Designing a nanobody against ribosomal protein bL21

The target is bL21, a protein of the large ribosomal subunit, from Granulibacter bethesdensis.

Target sequence: MFAVIRTGGKQYRVTPNAVLKVEKLEAEPGSTITFTDVLAVGGEGNLTIGAPVVAGASVTATVIAQDRLDKIVVFKKRRRQNSRRKNGHRQHVTVLRVGDIVAA

Starting nanobody: QVQLVEYGGGSVQAGGYLRLSCVASGSDDSIYYGGWYRQAPGKERELVASIYGRDITEYADSVKGRFTISRDNAKNTVYLQMNSLKPEDTAVYYCAALGRGEIGEQYWGQGTQVTVSS

Predicted starting complex, target first:
């Protein structure tokens, strides 16, 4: 089972117990966040697409850290022609562990 | 594109040991999060062990005291030392990792079979 959630203007494909980094959310490590902005839920050959969200669906996640990305200079060298990164800027992020996906 | 490859799976008798390795390639980024998951036939995939931040580790209750997760960022590798193996540990083991310079979802390996016979 997976879901697509939207937070911070970005979309993320998530599965139970998986870890992701998202743009900063205001929550303390150890707390639980519930995402209701669920754009899709799927798995085992089924797919439900929201219009724009899947009504009644939700995803819980636990905050495991509040952090900043490392500089991405090395990661961007192959893409210098299309790079929009700024030297020295480290994006603030929230590190999450996905809990339950409720399909409505 | 980051790729994760698991090594060290195989068959072993109960009470034995195995060491799994997960090598990340396709990026110069350091490993921030490393995880090991497993899935036995007919069961949901479960978290076995994770390591993140400054070596904060977490373990499933069923493996505490028997399994140890570690990482070596000089080699872009995450390890799972599995001691005192039980038939119940039989599963496909999947590595997961996420770098320090990335936003987004963790990467997954293809999995390696571990079989523990009595």
């Amino acid at each position: 089972m997976f879901a697509v959630i939207r937070t911070g203007g970005k979309q993320y494909r998530v599965t139970p117990n998986a870890v992701l980094k998202v743009e900063k959310l205001e929550a303390e490590p150890g707390s639980t966040i519930t995402f209701t902005d669920v754009l899709a839920v799927g798995g085992e050959g089924n797919l439900t697409i929201g219009a724009p969200v899947v009504a009644g669906a939700s995803v819980t996640a636990t905050v495991i850290a509040q952090d900043r990305l490392d500089k991405i200079v090395v990661f961007k060298k192959r893409r210098r022609q299309n790079s929009r990164r700024k030297n020295g800027h480290r994006q603030h992020v929230t590190v999450l562990r996905v809990g339950d996906i409720v399909a409505a | 594109q980051v790729q994760l490859v698991e090594y060290g799976g195989g068959s072993v008798q109960a009470g034995g040991y195995l060491r799994l390795s997960c090598v990340a390639s396709g990026s110069d980024d350091s490993i921030y999060y490393g995880g090991w998951y497993r899935q036995a036939p007919g069961k949901e995939r479960e978290l076995v062990a994770s390591i993140y931040g400054r070596d904060i580790t977490e373990y499933a209750d069923s493996v505490k005291g028997r399994f140890t997760i570690s990482r070596d960022n000089a080699k872009n590798t995450v390890y799972l030392q599995m001691n005192s193996l039980k038939p119940e540990d039989t599963a496909v083991y999947y590595c997961a990792a996420l770098g320090r310079g990335e936003i987004g979802e963790q990467y997954w390996g293809q999995g390696t079979q571990v079989t523990v016979s009595s």

The site is a surface of strands, including target Y12, V19, L20, K21, I64 and R97, bordered by loops bearing L69 and D70. The nanobody meets it with all three CDRs and some framework. Numbering runs sequentially along each chain rather than following an antibody scheme.

Every structure and binding outcome here comes from computation, not experiment. Each variant is compared with the parent sequence, meaning the best design so far. Mutations are always in the binder, and target residues are identified as such.

1. Q: What does E102Q, in CDR3, do?
A: Predicted binding is essentially unchanged. Glutamate and glutamine both only graze target K21 and L69, so the charge appears to matter little. Elsewhere, binder D29 gains contact with target I72, while binder E105 leaves target Y12. The parent sequence stays.

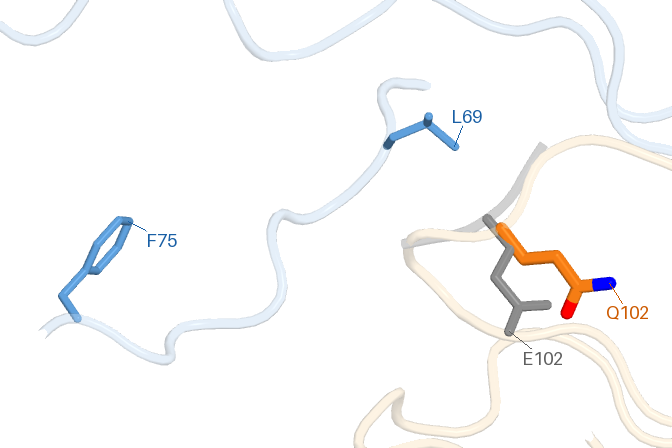
E102Q near target L69 and F75, with the old side chain gray, the new one orange and target residues blue. Dashes in these pictures mark polar contacts in a single prediction; the discussion ignores those that don't recur across predictions.

2. Q: How does G99D, also in CDR3, fare?
A: Predicted affinity stays about level. Position 99 hydrogen-bonds to target K21 through its backbone, which aspartate does as glycine did. The new side chain finds no partner, though binder I103 now rests against target L69. The mutation is not kept.

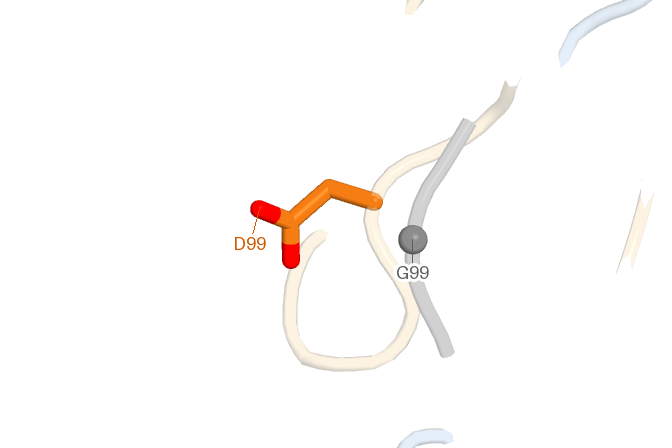
G99D, with no target residue near enough to be drawn.

3. Q: What follows from S50Y/Y52M/G101P/G104N, spanning CDR2 and CDR3?
A: Predicted binding is greatly reduced, and the variant cannot be placed reliably on the target. In the parent sequence, S50 hydrogen-bonds to target R97, Y52 lies against target I64, G101 skims target L69 and D70, and G104 pairs backbones with target K21. Crowding at 50 or lost glycine flexibility could be responsible, but the mutations cannot be separated. All are discarded.

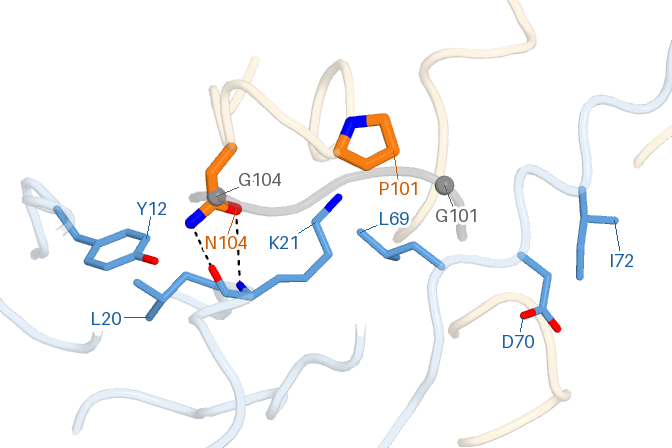
G104N and G101P, with target Y12, L20, K21, L69, D70 and I72.

4. Q: What is the effect of Q106L, late in CDR3?
A: Predicted binding is improved. Leucine keeps glutamine's contact with target A18 and V19 but gives up its hydrogen bonds to the V19 backbone. New hydrogen bonds link binder Y32 to target D67, Y33 to target R97, and the E102 backbone to target K21, while binder L98 leaves target L20. Leucine suits these nonpolar neighbors, though the gain may come from the wider resettling. This becomes the parent sequence.

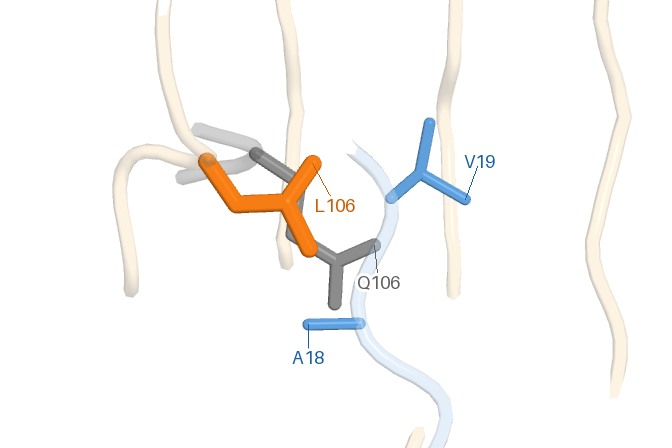
Q106L beside target A18 and V19.

5. Q: What happens with R100P, in CDR3?
A: Predicted affinity decreases sharply. Arginine lies against target D70, forming a salt bridge and a backbone hydrogen bond. Proline, lacking both charge and a backbone NH, keeps only the backbone bond to target K21. The recently gained bonds from binder Y33 and E102 also vanish, suggesting a disturbance beyond one residue. R100 stays.

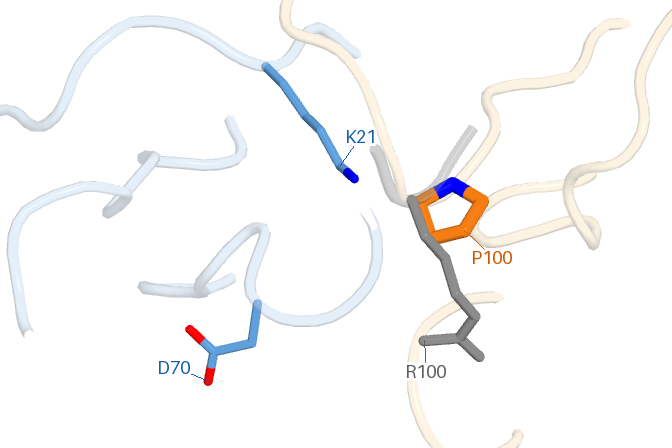
R100P with target K21 and D70.

6. Q: How does Y33V/L106E, in CDR1 and CDR3, compare?
A: Predicted binding is much reduced. V33 still touches target V19 but cannot make tyrosine's hydrogen bond to target R97. E106 bonds to the target V19 backbone, yet loses target A18 and brings charge to a nonpolar spot. Binder Y32 also slips off target V95. Either mutation could be costly, and neither is kept.

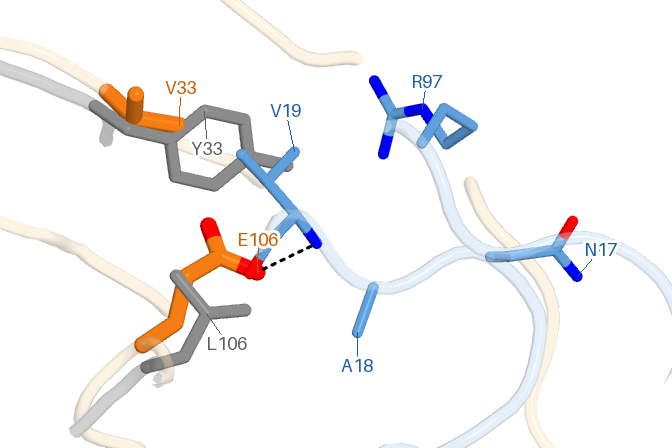
L106E and Y33V, with target N17, A18, V19 and R97.

7. Q: What about G99L/E102P, both in CDR3?
A: There is a large decrease in predicted affinity. L99 preserves the backbone bond to target K21, whereas P102 loses its own. Binder L98 and G101 gain contacts, but R100 loses its packing and backbone bond with target D70. Proline may be distorting the loop, although this pair cannot establish that. The parent sequence stands.

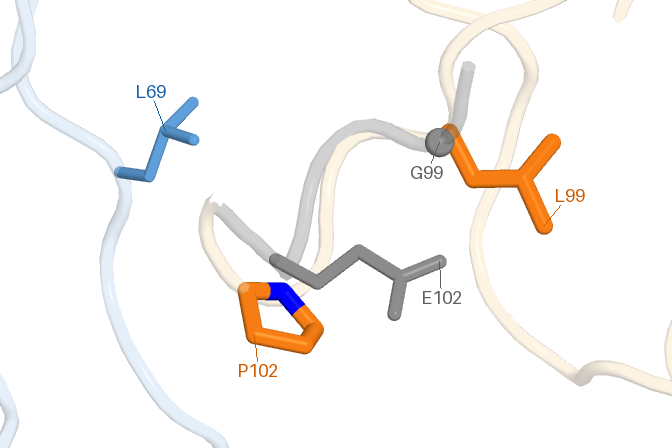
E102P and G99L, with target L69.

8. Q: What does Y33V do alone?
A: Predicted binding is severely reduced, with no dependable model of the complex. Tyrosine's ring lies against target V19 while its hydroxyl can reach target R97, a span valine presumably cannot cover. This mutation could by itself account for variant 6, leaving the effect of L106E unresolved. Y33 is retained.

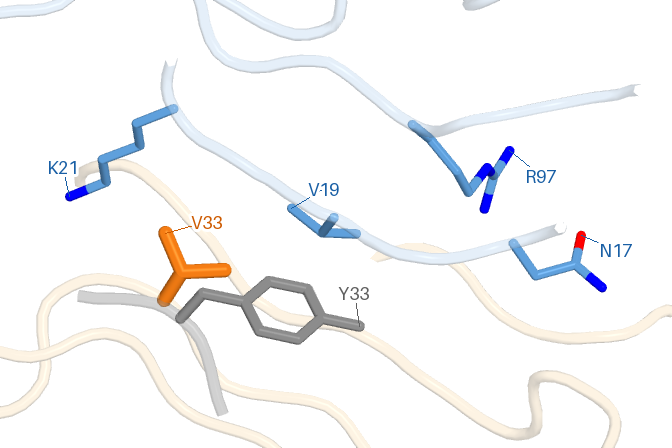
Y33V amid target N17, V19, K21 and R97.

9. Q: How does R54G/I56P/G99F/L106V, across CDR2 and CDR3, perform?
A: Predicted affinity decreases steeply, and no convincing bound arrangement emerges. In the parent sequence, R54 and I56 have no lasting target contact, G99 bonds to target K21 through its backbone, and L106 covers target A18 and V19. Glycine and proline might reshape CDR2, but the contacts single out no cause. Nothing is carried forward.

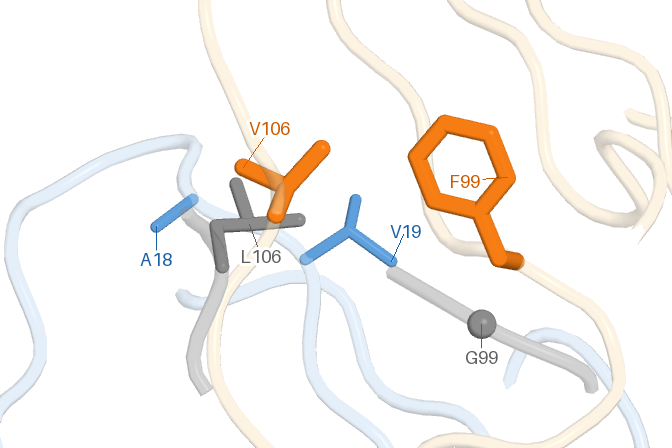
L106V and G99F, with target A18 and V19.

10. Q: What comes of G99L/E105V, in CDR3?
A: Predicted affinity increases. L99 maintains the backbone bond to target K21. Position 105 trades its contact and hydrogen bond with target R13 for packing against target Y12 and L20, a natural setting for valine. In CDR1, binder D28 gains a salt bridge to target K71, contact with V73 and a backbone bond to V74. The nonpolar fit plausibly helps, though neither mutation is isolated. Both enter the parent sequence, and leucine's tolerance here points toward E102P as the problem in variant 7.

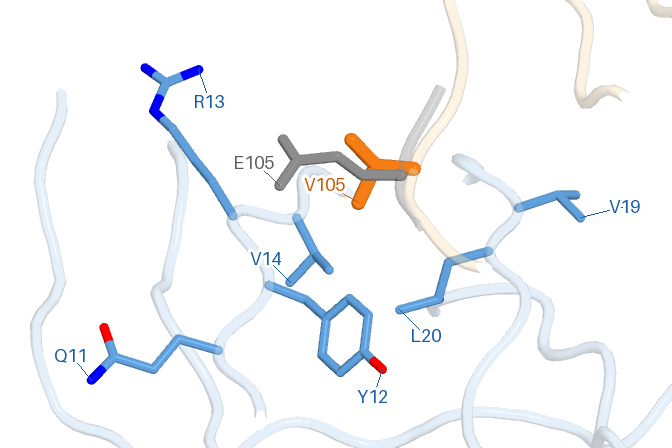
E105V among target Q11, Y12, R13, V14, V19 and L20.

11. Q: Where does D55G/L99G/E102G/V105E, in CDR2 and CDR3, lead?
A: Predicted binding is reduced. Position 55 has no stable target contact either way, and both new CDR3 glycines keep their backbone bonds to target K21. E105 returns to target R13, still touching Y12 but leaving L20, and binder D28 loses its new contacts. Undoing the previous pair probably explains the decline, although D55G and E102G may contribute. The variant is dropped.

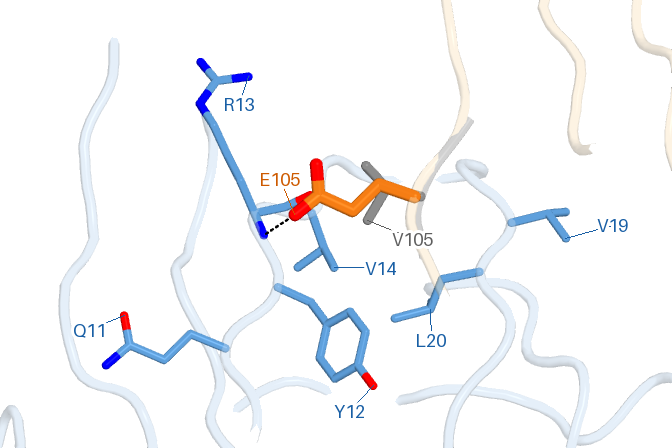
V105E with target Q11, Y12, R13, V14, V19 and L20.

12. Q: What does Y52W/L106Q, in CDR2 and CDR3, change?
A: Predicted binding is about unchanged. Tryptophan rests on target I64 as tyrosine does. Q106 keeps contact with target A18 and V19 and restores the hydrogen bonds to the V19 backbone. These may offset losses elsewhere: binder S30's bond to the target I72 backbone, and R100's salt bridge and backbone bond with target D70. That salt bridge thus seems not to explain variant 5 alone. The parent sequence stays.

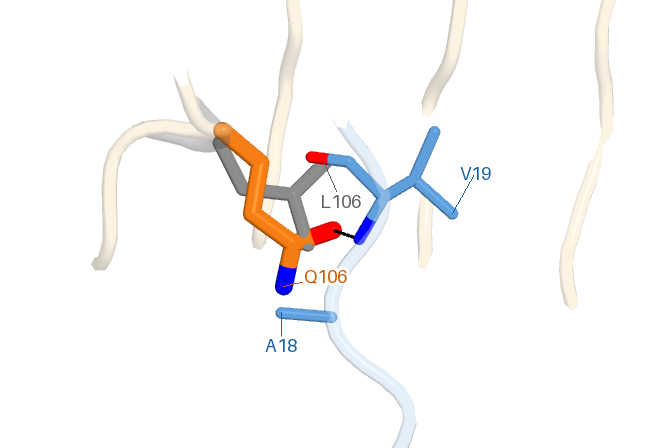
L106Q next to target A18 and V19.

13. Q: What is the result of D28F/Y33E, in CDR1?
A: Predicted affinity decreases drastically, and the binder's position becomes uncertain. F28 cannot reproduce aspartate's salt bridge with target K71. E33 might pair with target R97, but lacks the ring that lies on target V19. The result fits a need for tyrosine at 33, though D28F may share the blame. Neither is adopted.

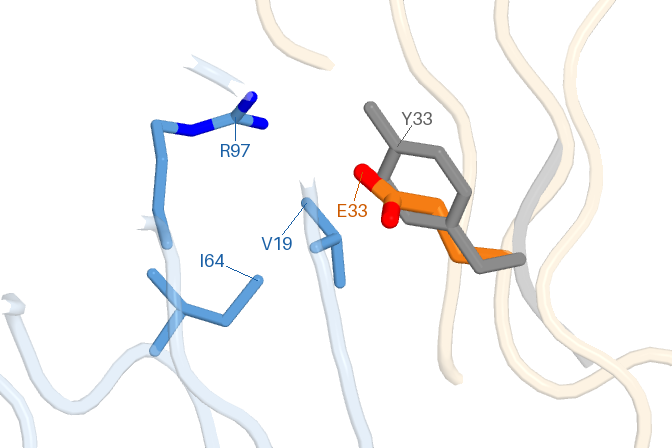
Y33E, with the variant overlaid on the parent sequence's pose, near target V19, I64 and R97.

14. Q: How does S30P/I103M/V105E/L106Q, in CDR1 and CDR3, turn out?
A: Predicted binding is strongly reduced. P30 loses serine's packing and hydrogen bonds with target I72, and binder D28 disengages too. M103 keeps target K21 and L69, exchanging K10 for V22, E23 and V93. E105 leaves target Y12 and L20 for a salt bridge with R13 and hydrogen bonds to T15, while Q106 regains its bonds to target V19. The added polar contacts apparently fail to compensate, but no single cause is isolated. The variant is set aside.

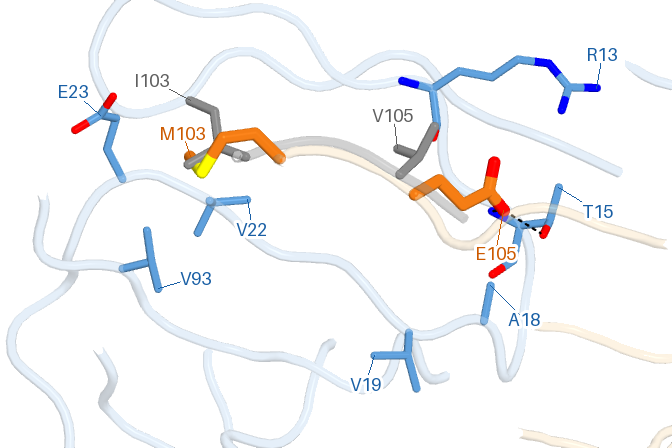
I103M and V105E, with target R13, T15, A18, V19, V22, E23 and V93.

15. Q: What does G101N/L106I, in CDR3, bring?
A: Predicted affinity decreases. Where glycine only brushes the target, N101 packs against target D70 and K71 and hydrogen-bonds to their backbone. I106 keeps contact with target A18 and V19 and adds a backbone bond to V19. Binder D28 loses its hold on target K71, V73 and V74. The local gains leave the decline poorly explained, and the pair is not kept.

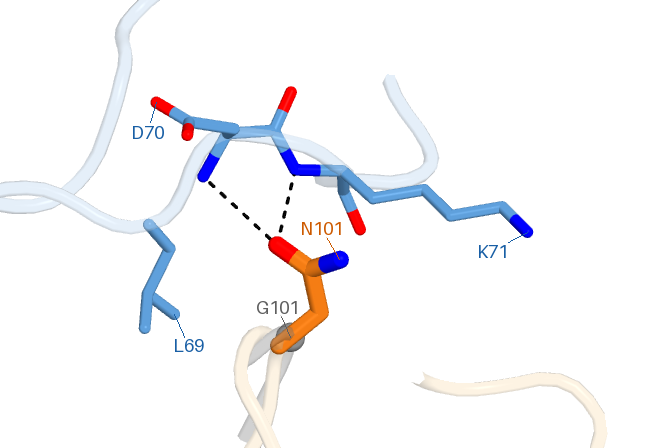
G101N beside target L69, D70 and K71.

16. Q: How does L99F/G101N/E102Q/L106Q, all in CDR3, fare?
A: Predicted binding is improved. F99 retains the backbone bond to target K21, while Q102 loses its own. N101 packs against target D70, hydrogen-bonding to both its side chain and backbone, and Q106 restores the bonds to target V19. Binder D28 again loses its contacts, so they appear dispensable. The polar amides may supply the gain, but N101 also occurs in variant 15 and no mutation earns sole credit. All are carried forward.

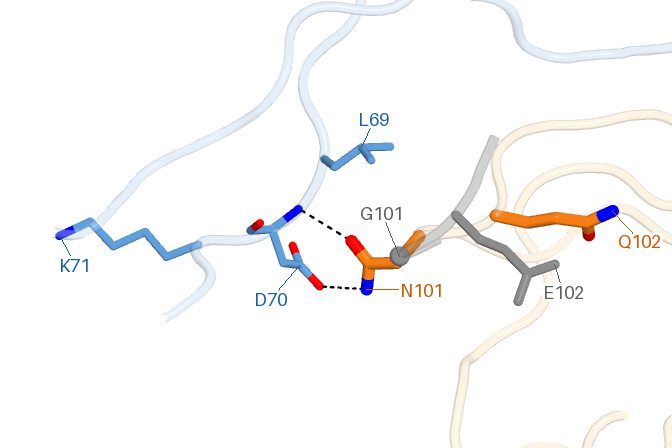
G101N and E102Q, with target L69, D70 and K71.

Variant 16 is the best design overall, with a confidently modelled interface and predicted binding greatly improved over the start. Its net mutations are G99F/G101N/E102Q/E105V, position 106 having returned to glutamine.

Final nanobody: QVQLVEYGGGSVQAGGYLRLSCVASGSDDSIYYGGWYRQAPGKERELVASIYGRDITEYADSVKGRFTISRDNAKNTVYLQMNSLKPEDTAVYYCAALFRNQIGVQYWGQGTQVTVSS

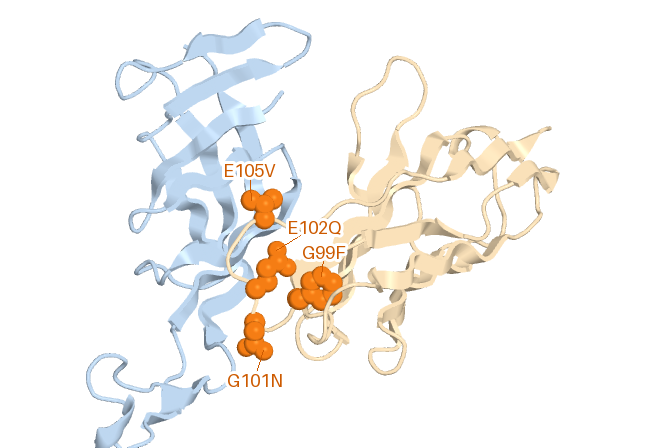
The final complex, with the target pale blue, the binder pale orange and side chains that differ from the start as orange spheres.

The predictions favor a CDR3 that follows the target strand from V19 to K21, bonding to K21 through the backbone at binder positions 99, 100 and 104. Position 99 accommodates very different side chains. Nonpolar L98 and I103 cover target V19 to K21 and L69/V93, respectively, and the best designs place valine at 105 against target Y12 and L20. Position 106 accepts glutamine or leucine beside target A18 and V19. Target D70 is met by arginine at 100 and, in the final combination, asparagine at 101.

Outside CDR3, the clearest preference is tyrosine at 33, spanning target V19 and R97. Binder S50 and E58 give R97 further polar and acidic partners, while aromatics at 32, 37 and 52 meet target K21/V95, N17 and I64, though none of these is tested alone. The predictions argue most directly against valine at 33 and proline at 100. More tentatively, since the evidence comes from combined mutations, they disfavor other prolines in the binding loops and a return to glutamate at 105.